Engineer: What surface of the target does this minibinder cover? The target is cyclic pyranopterin monophosphate synthase from Methylobacillus flagellatus.

Target sequence: MSKLTHFDAGGQAHMVDVGEKAETRRVAVAHGSIRMLPATLSIITAGDAKKGDVLGIARIAAIQGSKRTAELIPLCHPIPLTRIGVEFSIDDAVSAVHCQVTAETVGRTGVEMEALTATSIALLTIYDMCKAVDRGMTIGEIRLLEKLGGKSGHWQAGNND

Starting binder: DDRFEGMKIKVFGNLIDVFFKDKGVWYLFDIDLETGLVQIWSSDEGDKPTIFDISDFEIDNEEDVLRVVDVVYDLYLEAKQ

The predicted pose of the binder on its target:
Amino acid sequence: MSKLTHFDAGGQAHMVDVGEKAETRRVAVAHGSIRMLPATLSIITAGDAKKGDVLGIARIAAIQGSKRTAELIPLCHPIPLTRIGVEFSIDDAVSAVHCQVTAETVGRTGVEMEALTATSIALLTIYDMCKAVDRGMTIGEIRLLEKLGGKSGHWQAGNND
Amino acid sequence: DDRFEGMKIKVFGNLIDVFFKDKGVWYLFDIDLETGLVQIWSSDEGDKPTIFDISDFEIDNEEDVLRVVDVVYDLYLEAKQ
């Protein structure tokens, strides 16, 4: 009788969580760029008055991509993200759009892959939106810029260790 | 209702993503059937979602998803004022 009550308590949900994991704030920052013809860049910048066109859709796509990282990268596990910041900048000198993603969670696992995936998906979305007028756009320089938290602490690109 | 322009629903197991545009702003509703939470992201807001608990809803089909989005979006708009 008491064993059955003990097994029935909380529908086994209680048995799944045998221990608490130490949770720390984990942050990762990733960067990438898409280069294009000047005419293509003008289309993107002229559309900023329409709010939510190319860059707005790319922001939403980046957010979705970060949340789907485990669906795409086989050894990644789902991570509940608490913050996803997406910033774009226009670079007239090299005719490019730069994307920087900041991903944050509270947990034991870093979010480098979530930031990188979000950046990649943002740039692919820009390509998809503009490909009819510029099939030659080049996505590149996708890399991790910075991470905070975890056993390795703070890391920044350009520090060779 | 014309406030759900271009709506798309994508299902990934227990996760349901709903995209739509309203008054120039794109929204993502990320519905998690396991937790009973929906996260709302917008193209013009900051880097944190607005979260609602939808555990009281039963979602078995697309019509249920549309009903949840409609109800939750009303609550979201009221909260923004």

Analyst: The binder's sheet lies across a target helix, where hydrophobic Ile57, Ile60 and Ile63 give way to polar Gln64, Lys67 and Arg68. A binder loop reaches the neighbouring target strand around Arg83 and Ile84. All structures and binding effects here come from computation, not measurement.

Engineer: The best binder so far is our template. Might replacing its leucine 15 with valine and aspartate 44 with lysine weaken binding?

Analyst: No, predicted binding is similar, so the template stays. Position 15, on the second strand, loses its packing against target Arg68, apparently at little cost. Loop position 44 has no stable contact either way.

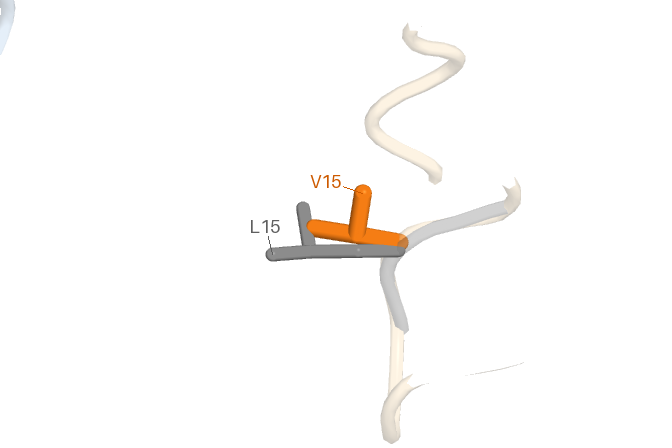
Leucine 15 to valine, old side chain gray and new orange, with no target residue (blue in close-ups) near enough to draw. Dashes in these pictures mark polar contacts in a single prediction; the discussion ignores those that don't recur across predictions.

Engineer: Verdict on glutamine 39 to aspartate with aspartate 47 to leucine?

Analyst: Detrimental, by prediction. In the template, Gln39 on the fourth strand hydrogen-bonds to target Lys67, while loop residue Asp47 forms a salt bridge with target Arg83 and a backbone hydrogen bond with Ile84. The candidate cannot be placed reliably. Losing that bridge may matter, but either replacement could be responsible.

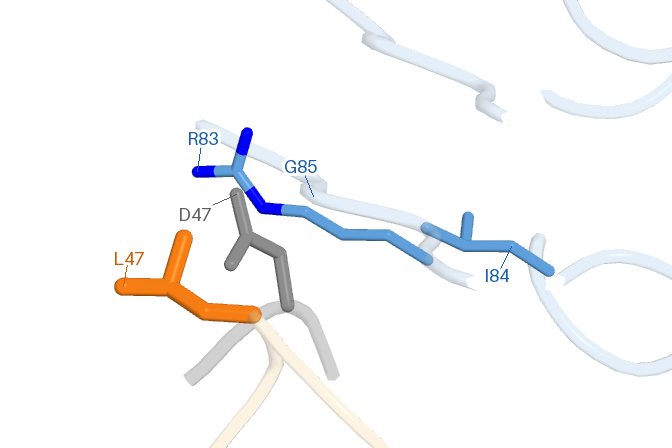
Aspartate 47 to leucine, beside target Arg83, Ile84 and Gly85.

Engineer: Describe how phenylalanine 19 to serine compares with the template.

Analyst: It is predicted to bind more weakly. Phe19, on the second strand, rests against target Ile60 and Gln64. Serine keeps neither contact, the binder shifts, and its Asp47 loses the bridge to target Arg83. A small polar group probably covers Ile60 poorly.

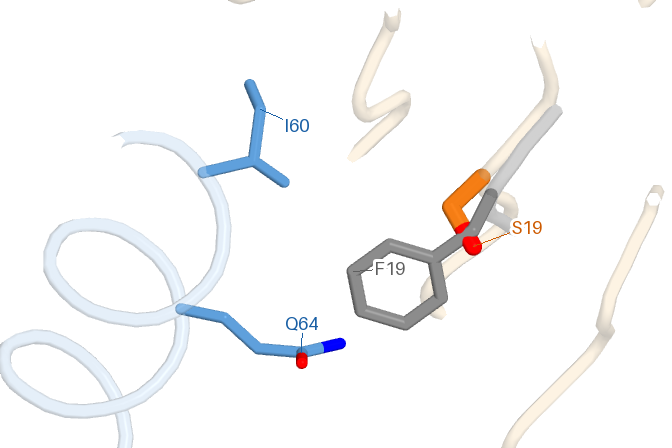
Phenylalanine 19 to serine, with target Ile60 and Gln64.

Engineer: We are deciding what to keep, so should tryptophan 26 to proline with tryptophan 41 to valine bind worse?

Analyst: Yes, far worse in the prediction, with no dependable placement. The template's Trp26, on the third strand, covers target Ile57, and its Trp41, on the fourth, covers target Ile63 and Ile84. Two large hydrophobic surfaces disappear together, and proline may also disrupt its strand.

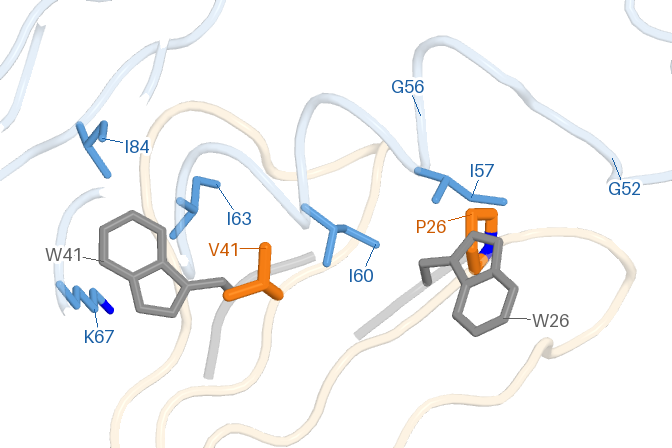
Tryptophan 26 to proline and tryptophan 41 to valine, near target Ile57, Ile60, Ile63 and Ile84.

Engineer: Compared with the template, does serine 42 to methionine with aspartate 47 to glutamine improve binding?

Analyst: No, predicted binding declines. Position 42, on the fourth strand, only grazes the target helix either way. Neutral Gln47 gives up the bridge to target Arg83 and the backbone bond to Ile84, the likelier cause. Extra packing by the binder's Trp26 and Trp41 does not appear to compensate.

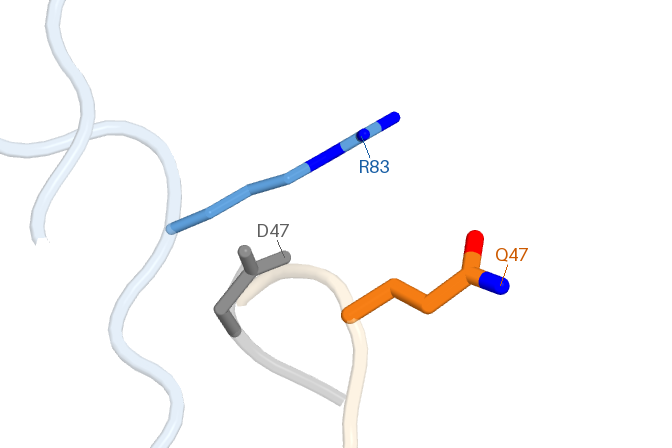
Aspartate 47 to glutamine, beside target Arg83.

Engineer: Judge aspartate 44 to glutamine with aspartate 47 to tryptophan: does binding drop?

Analyst: Yes, predicted binding drops sharply, and the candidate's placement is uncertain. The loop loses two negative charges. Only its Asp47 has steady contacts in the template, so I suspect the bulky ring replacing the partner of target Arg83.

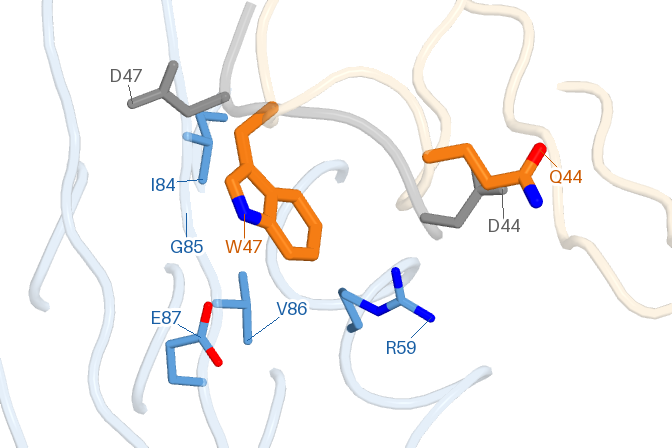
Aspartate 44 to glutamine and aspartate 47 to tryptophan, near target Arg59, Ile84 and Gly85.

Engineer: Might leucine 28 to isoleucine with aspartate 47 to tryptophan bind more poorly?

Analyst: Yes, much poorer binding is expected, again without a trustworthy arrangement. The template's Leu28, on the third strand, lies against target Ile60 and Gln64, where different branching might fit badly. Still, this candidate shares Trp47 with the previous one, which points toward the loop. The starting design remains the template.

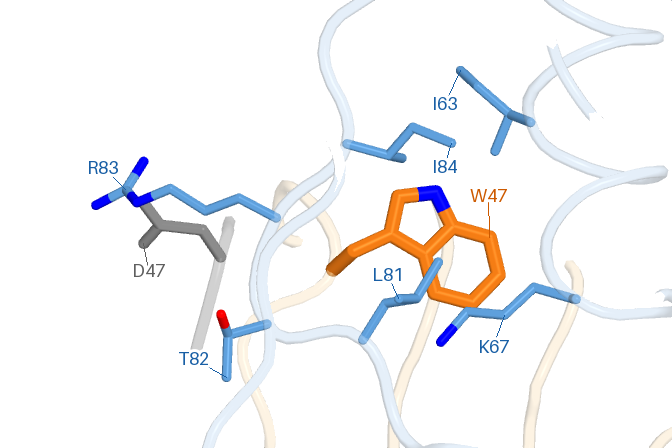
Aspartate 47 to tryptophan, near target Thr82, Arg83 and Ile84.

Engineer: Verdict on glutamate 45 to aspartate with lysine 48 to tyrosine?

Analyst: Beneficial, by prediction, and both loop replacements enter the template. Lys48 only brushes target Thr82, whereas Tyr48 lies against target Arg83. An aromatic ring plausibly suits arginine better than another positive charge does. Position 45 gains a faint contact with target Arg59 and may contribute too.

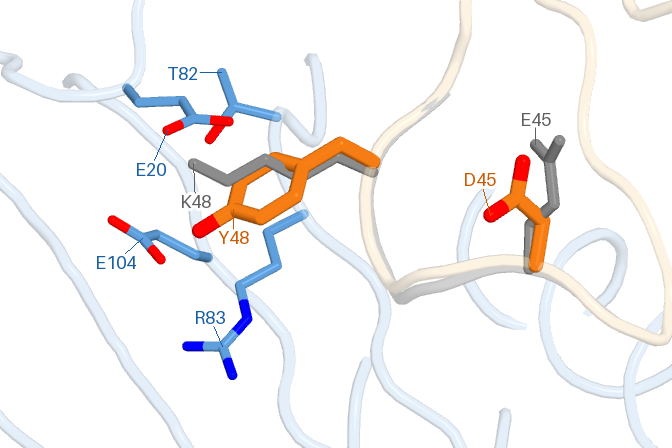
Glutamate 45 to aspartate and lysine 48 to tyrosine, with target Glu20, Thr82, Arg83 and Glu104.

Engineer: Describe how phenylalanine 20 to alanine with serine 43 to alanine compares.

Analyst: It is predicted to bind more tightly and becomes the template. In the loop, Ser43 contacts only target Gly56 at this stage; Ala43 adds target Ile60 and a backbone hydrogen bond to Arg59. A methyl group may suit that nonpolar patch better than a hydroxyl. Position 20, on the second strand, has no lasting contact either way, though an indirect effect is possible.

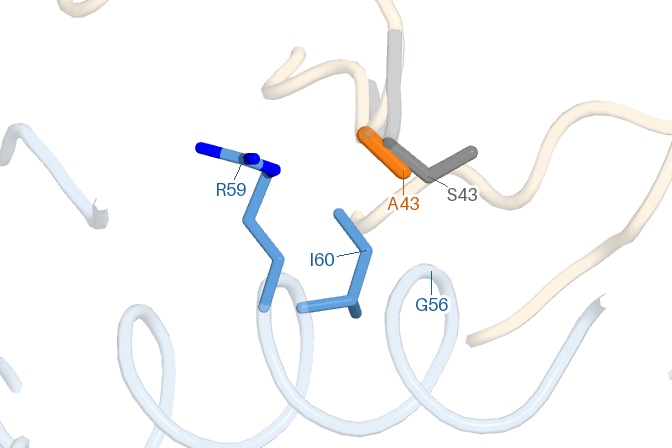
Serine 43 to alanine, with target Gly56, Arg59 and Ile60.

Engineer: For deciding what to keep, should leucine 75 to valine bind worse?

Analyst: No, it is predicted to bind about the same and is not kept. Leu75, on the binder's helix, contacts target Leu4, Thr5, His6 and Ala13; valine merely skims Leu4. The binder shifts and gains other contacts near the target's N-terminus, perhaps offsetting the loss.

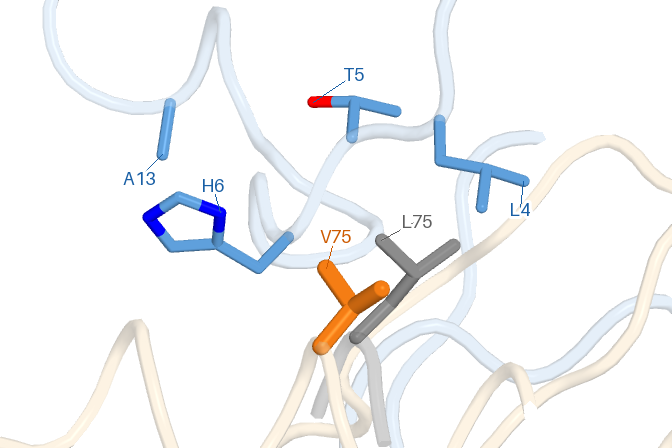
Leucine 75 to valine, with target Leu4, Thr5, His6 and Ala13.

Engineer: Against the template, does aspartate 53 to glutamine with valine 72 to tryptophan improve binding?

Analyst: No, predicted binding is on a par, and neither carries forward. The binder shifts, and its position 53, on the fifth strand, loses packing and a backbone bond with target His14. Helix position 72 loses a light touch on target Ala13. Those contacts seem dispensable.

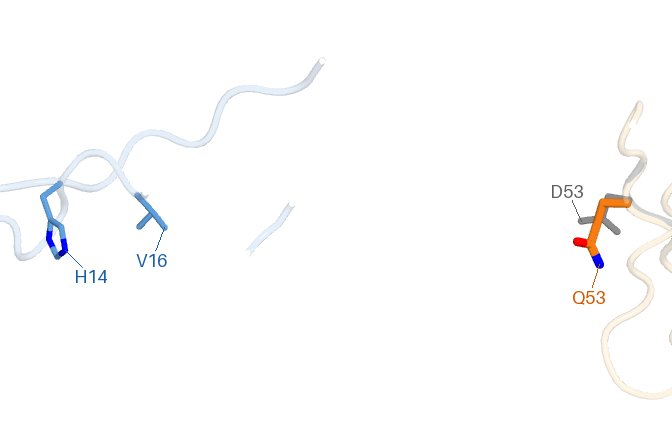
Aspartate 53 to glutamine, with target His14 and Val16.

Engineer: Judge leucine 15 to valine alone: does binding drop?

Analyst: No, predicted binding climbs slightly, and Val15 joins the template. The shorter side chain hardly reaches target Arg68, which leucine packs against, and binder Trp41 loses contact with target Lys67. The contacts do not explain this gain.

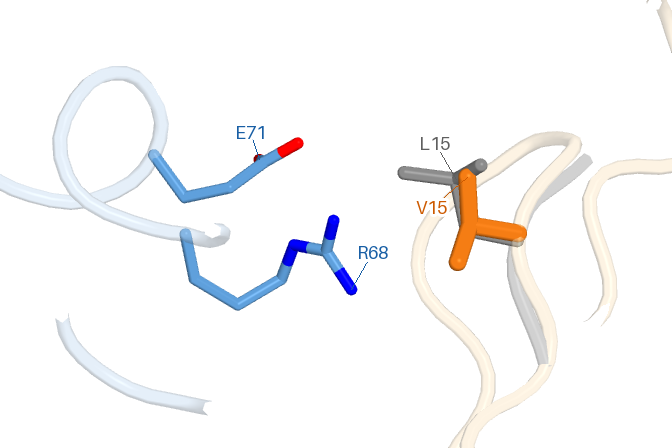
Leucine 15 to valine, with target Arg68 and Glu71.

Engineer: Might glutamate 5 to lysine with glutamine 39 to glutamate bind more poorly?

Analyst: No, slightly better binding is expected, and both are kept. Position 39 trades its hydrogen bond with target Lys67 for a salt bridge, adding a complementary charge at the same reach. That is the plausible cause, although loop position 5, without steady contacts before or after, reverses charge too.

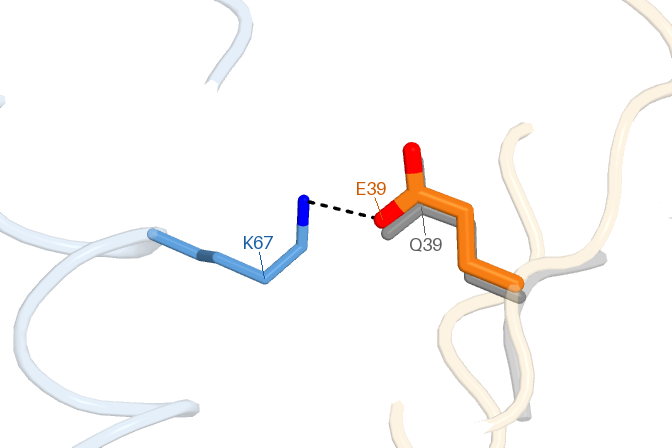
Glutamine 39 to glutamate, beside target Lys67.

Engineer: Verdict on glycine 36 to arginine with isoleucine 51 to valine?

Analyst: Neutral, by prediction, so the template stands. Position 36, on the fourth strand, makes no stable contact in either form. On the fifth strand, Val51 preserves isoleucine's backbone bond to target Val16 and its packing against Val16 and Val18.

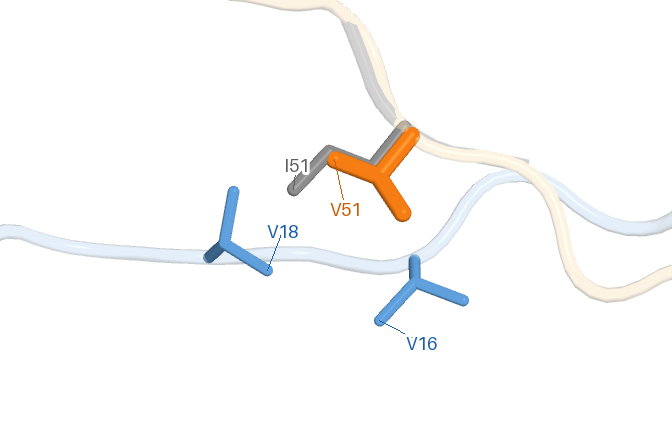
Isoleucine 51 to valine, with target Val16 and Val18.

Engineer: Describe how isoleucine 51 to valine compares on its own.

Analyst: It is modelled to bind much as the template does and is not adopted here. The same contacts with target Val16 and Val18 persist. Both side chains are branched and favor strands, so one carbon probably matters little.

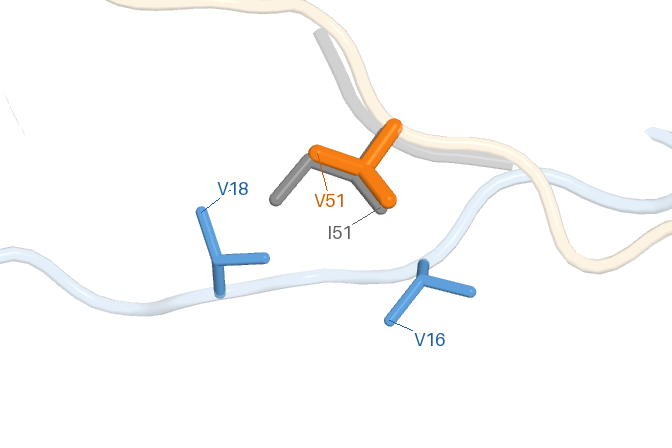
Isoleucine 51 to valine, beside target Val16 and Val18.

Engineer: As we choose what to keep, should isoleucine 54 to valine bind worse?

Analyst: No, about the same is predicted, and the template is unchanged. Either residue in this loop only brushes target Gln12 and Ala13. Polar contacts appear elsewhere, including binder Lys21 with target Asp53, without an evident benefit.

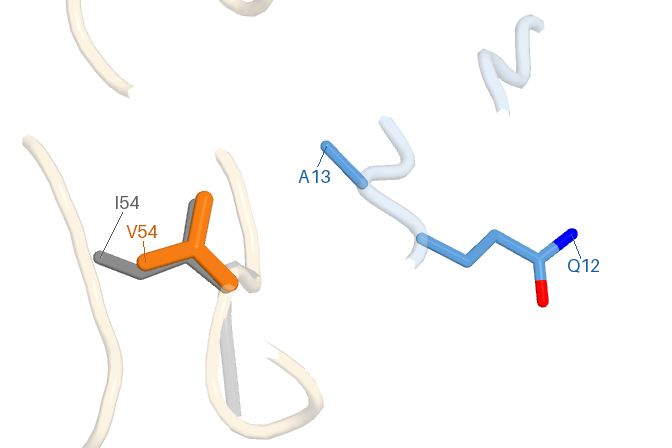
Isoleucine 54 to valine, with target Gln12 and Ala13.

Engineer: Compared with the template, does phenylalanine 19 to isoleucine with isoleucine 51 to valine improve binding?

Analyst: Yes, predicted binding improves slightly, and both carry forward. Val51 keeps its contacts and is neutral alone, which suggests Ile19 makes the difference. It loses target Gln64 but, unlike serine, still covers Ile60. That may explain why it is tolerated, though not why it edges out phenylalanine.

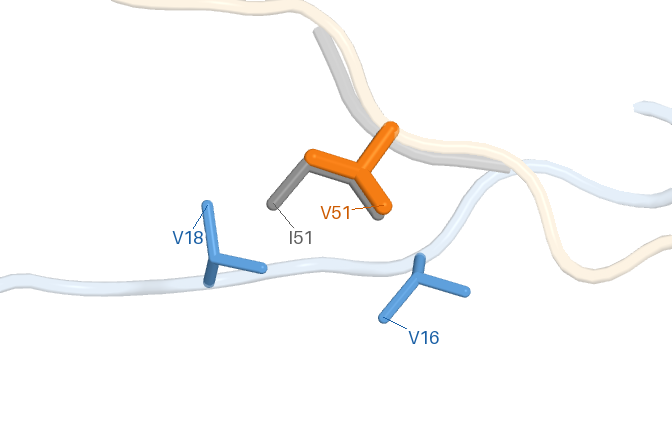
Isoleucine 51 to valine, near target Val16 and Val18.

Engineer: Judge valine 15 to tyrosine: does binding drop?

Analyst: No, predicted binding holds steady, and valine stays. Tyrosine restores packing against target Arg68 while the binder shifts. Across leucine, valine and tyrosine, more contact here does not mean better predicted binding.

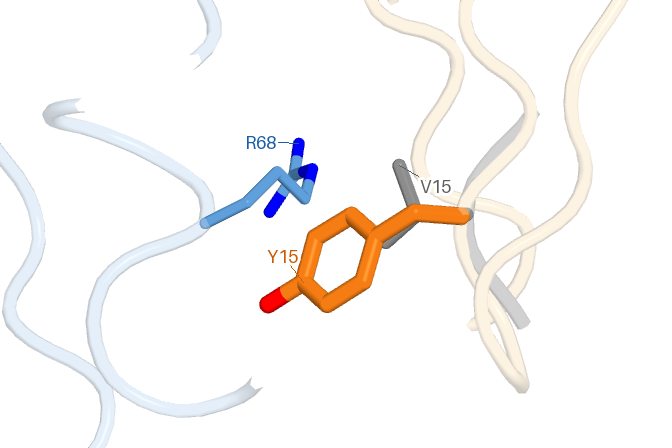
Valine 15 to tyrosine, beside target Arg68.

Engineer: Might lysine 10 to methionine bind more poorly?

Analyst: No, it is expected to bind slightly better and is kept. On the first strand, Lys10 scarcely meets target Gln64, whereas methionine settles against it. A flexible, uncharged chain probably packs better beside this positively charged helix.

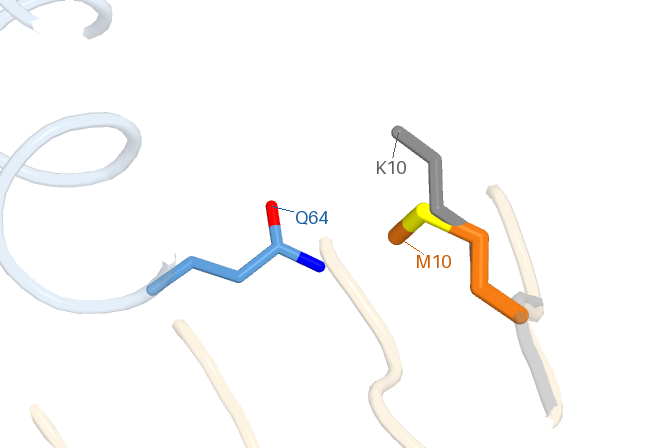
Lysine 10 to methionine, beside target Gln64.

Engineer: Which design comes out best overall?

Analyst: That last candidate, with a confidently modelled interface and far better predicted binding than the start: DDRFKGMKIMVFGNVIDVIAKDKGVWYLFDIDLETGLVEIWSADDGDYPTVFDISDFEIDNEEDVLRVVDVVYDLYLEAKQ

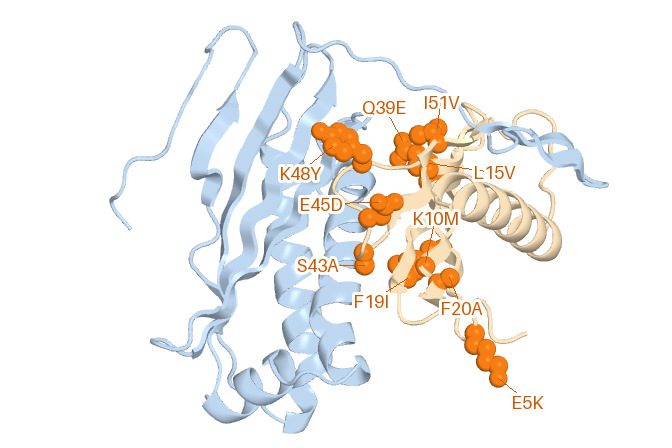
The final complex, target pale blue and binder pale orange, with side chains that differ from the start as orange spheres.

Engineer: What does this target want from a binder?

Analyst: The predictions favor hydrophobic cover for target Ile57, Ile60, Ile63 and Ile84, supplied by binder Ile19, Trp26, Leu28 and Trp41. Small Ala43 fits against target Gly56, Met10 meets target Gln64, and Phe12 lies on target Arg68 and Glu71.

Around that patch, they favor complementary charges: binder Asp17, Asp30 and Glu39 face target Lys67 and Arg68, and binder Lys21 faces target Asp53. At the target's strand, binder Asp47 pairs with Arg83 and the backbone of Ile84, with aromatic binder Tyr48 alongside.

They disfavor a small polar residue at binder position 19 and losing Trp26 and Trp41 together. Every candidate lacking Asp47 also has weaker predicted binding, though each carries a second replacement. Changes facing the target's N-terminal stretch make little predicted difference, so the hydrophobic patch and its charged rim deserve priority.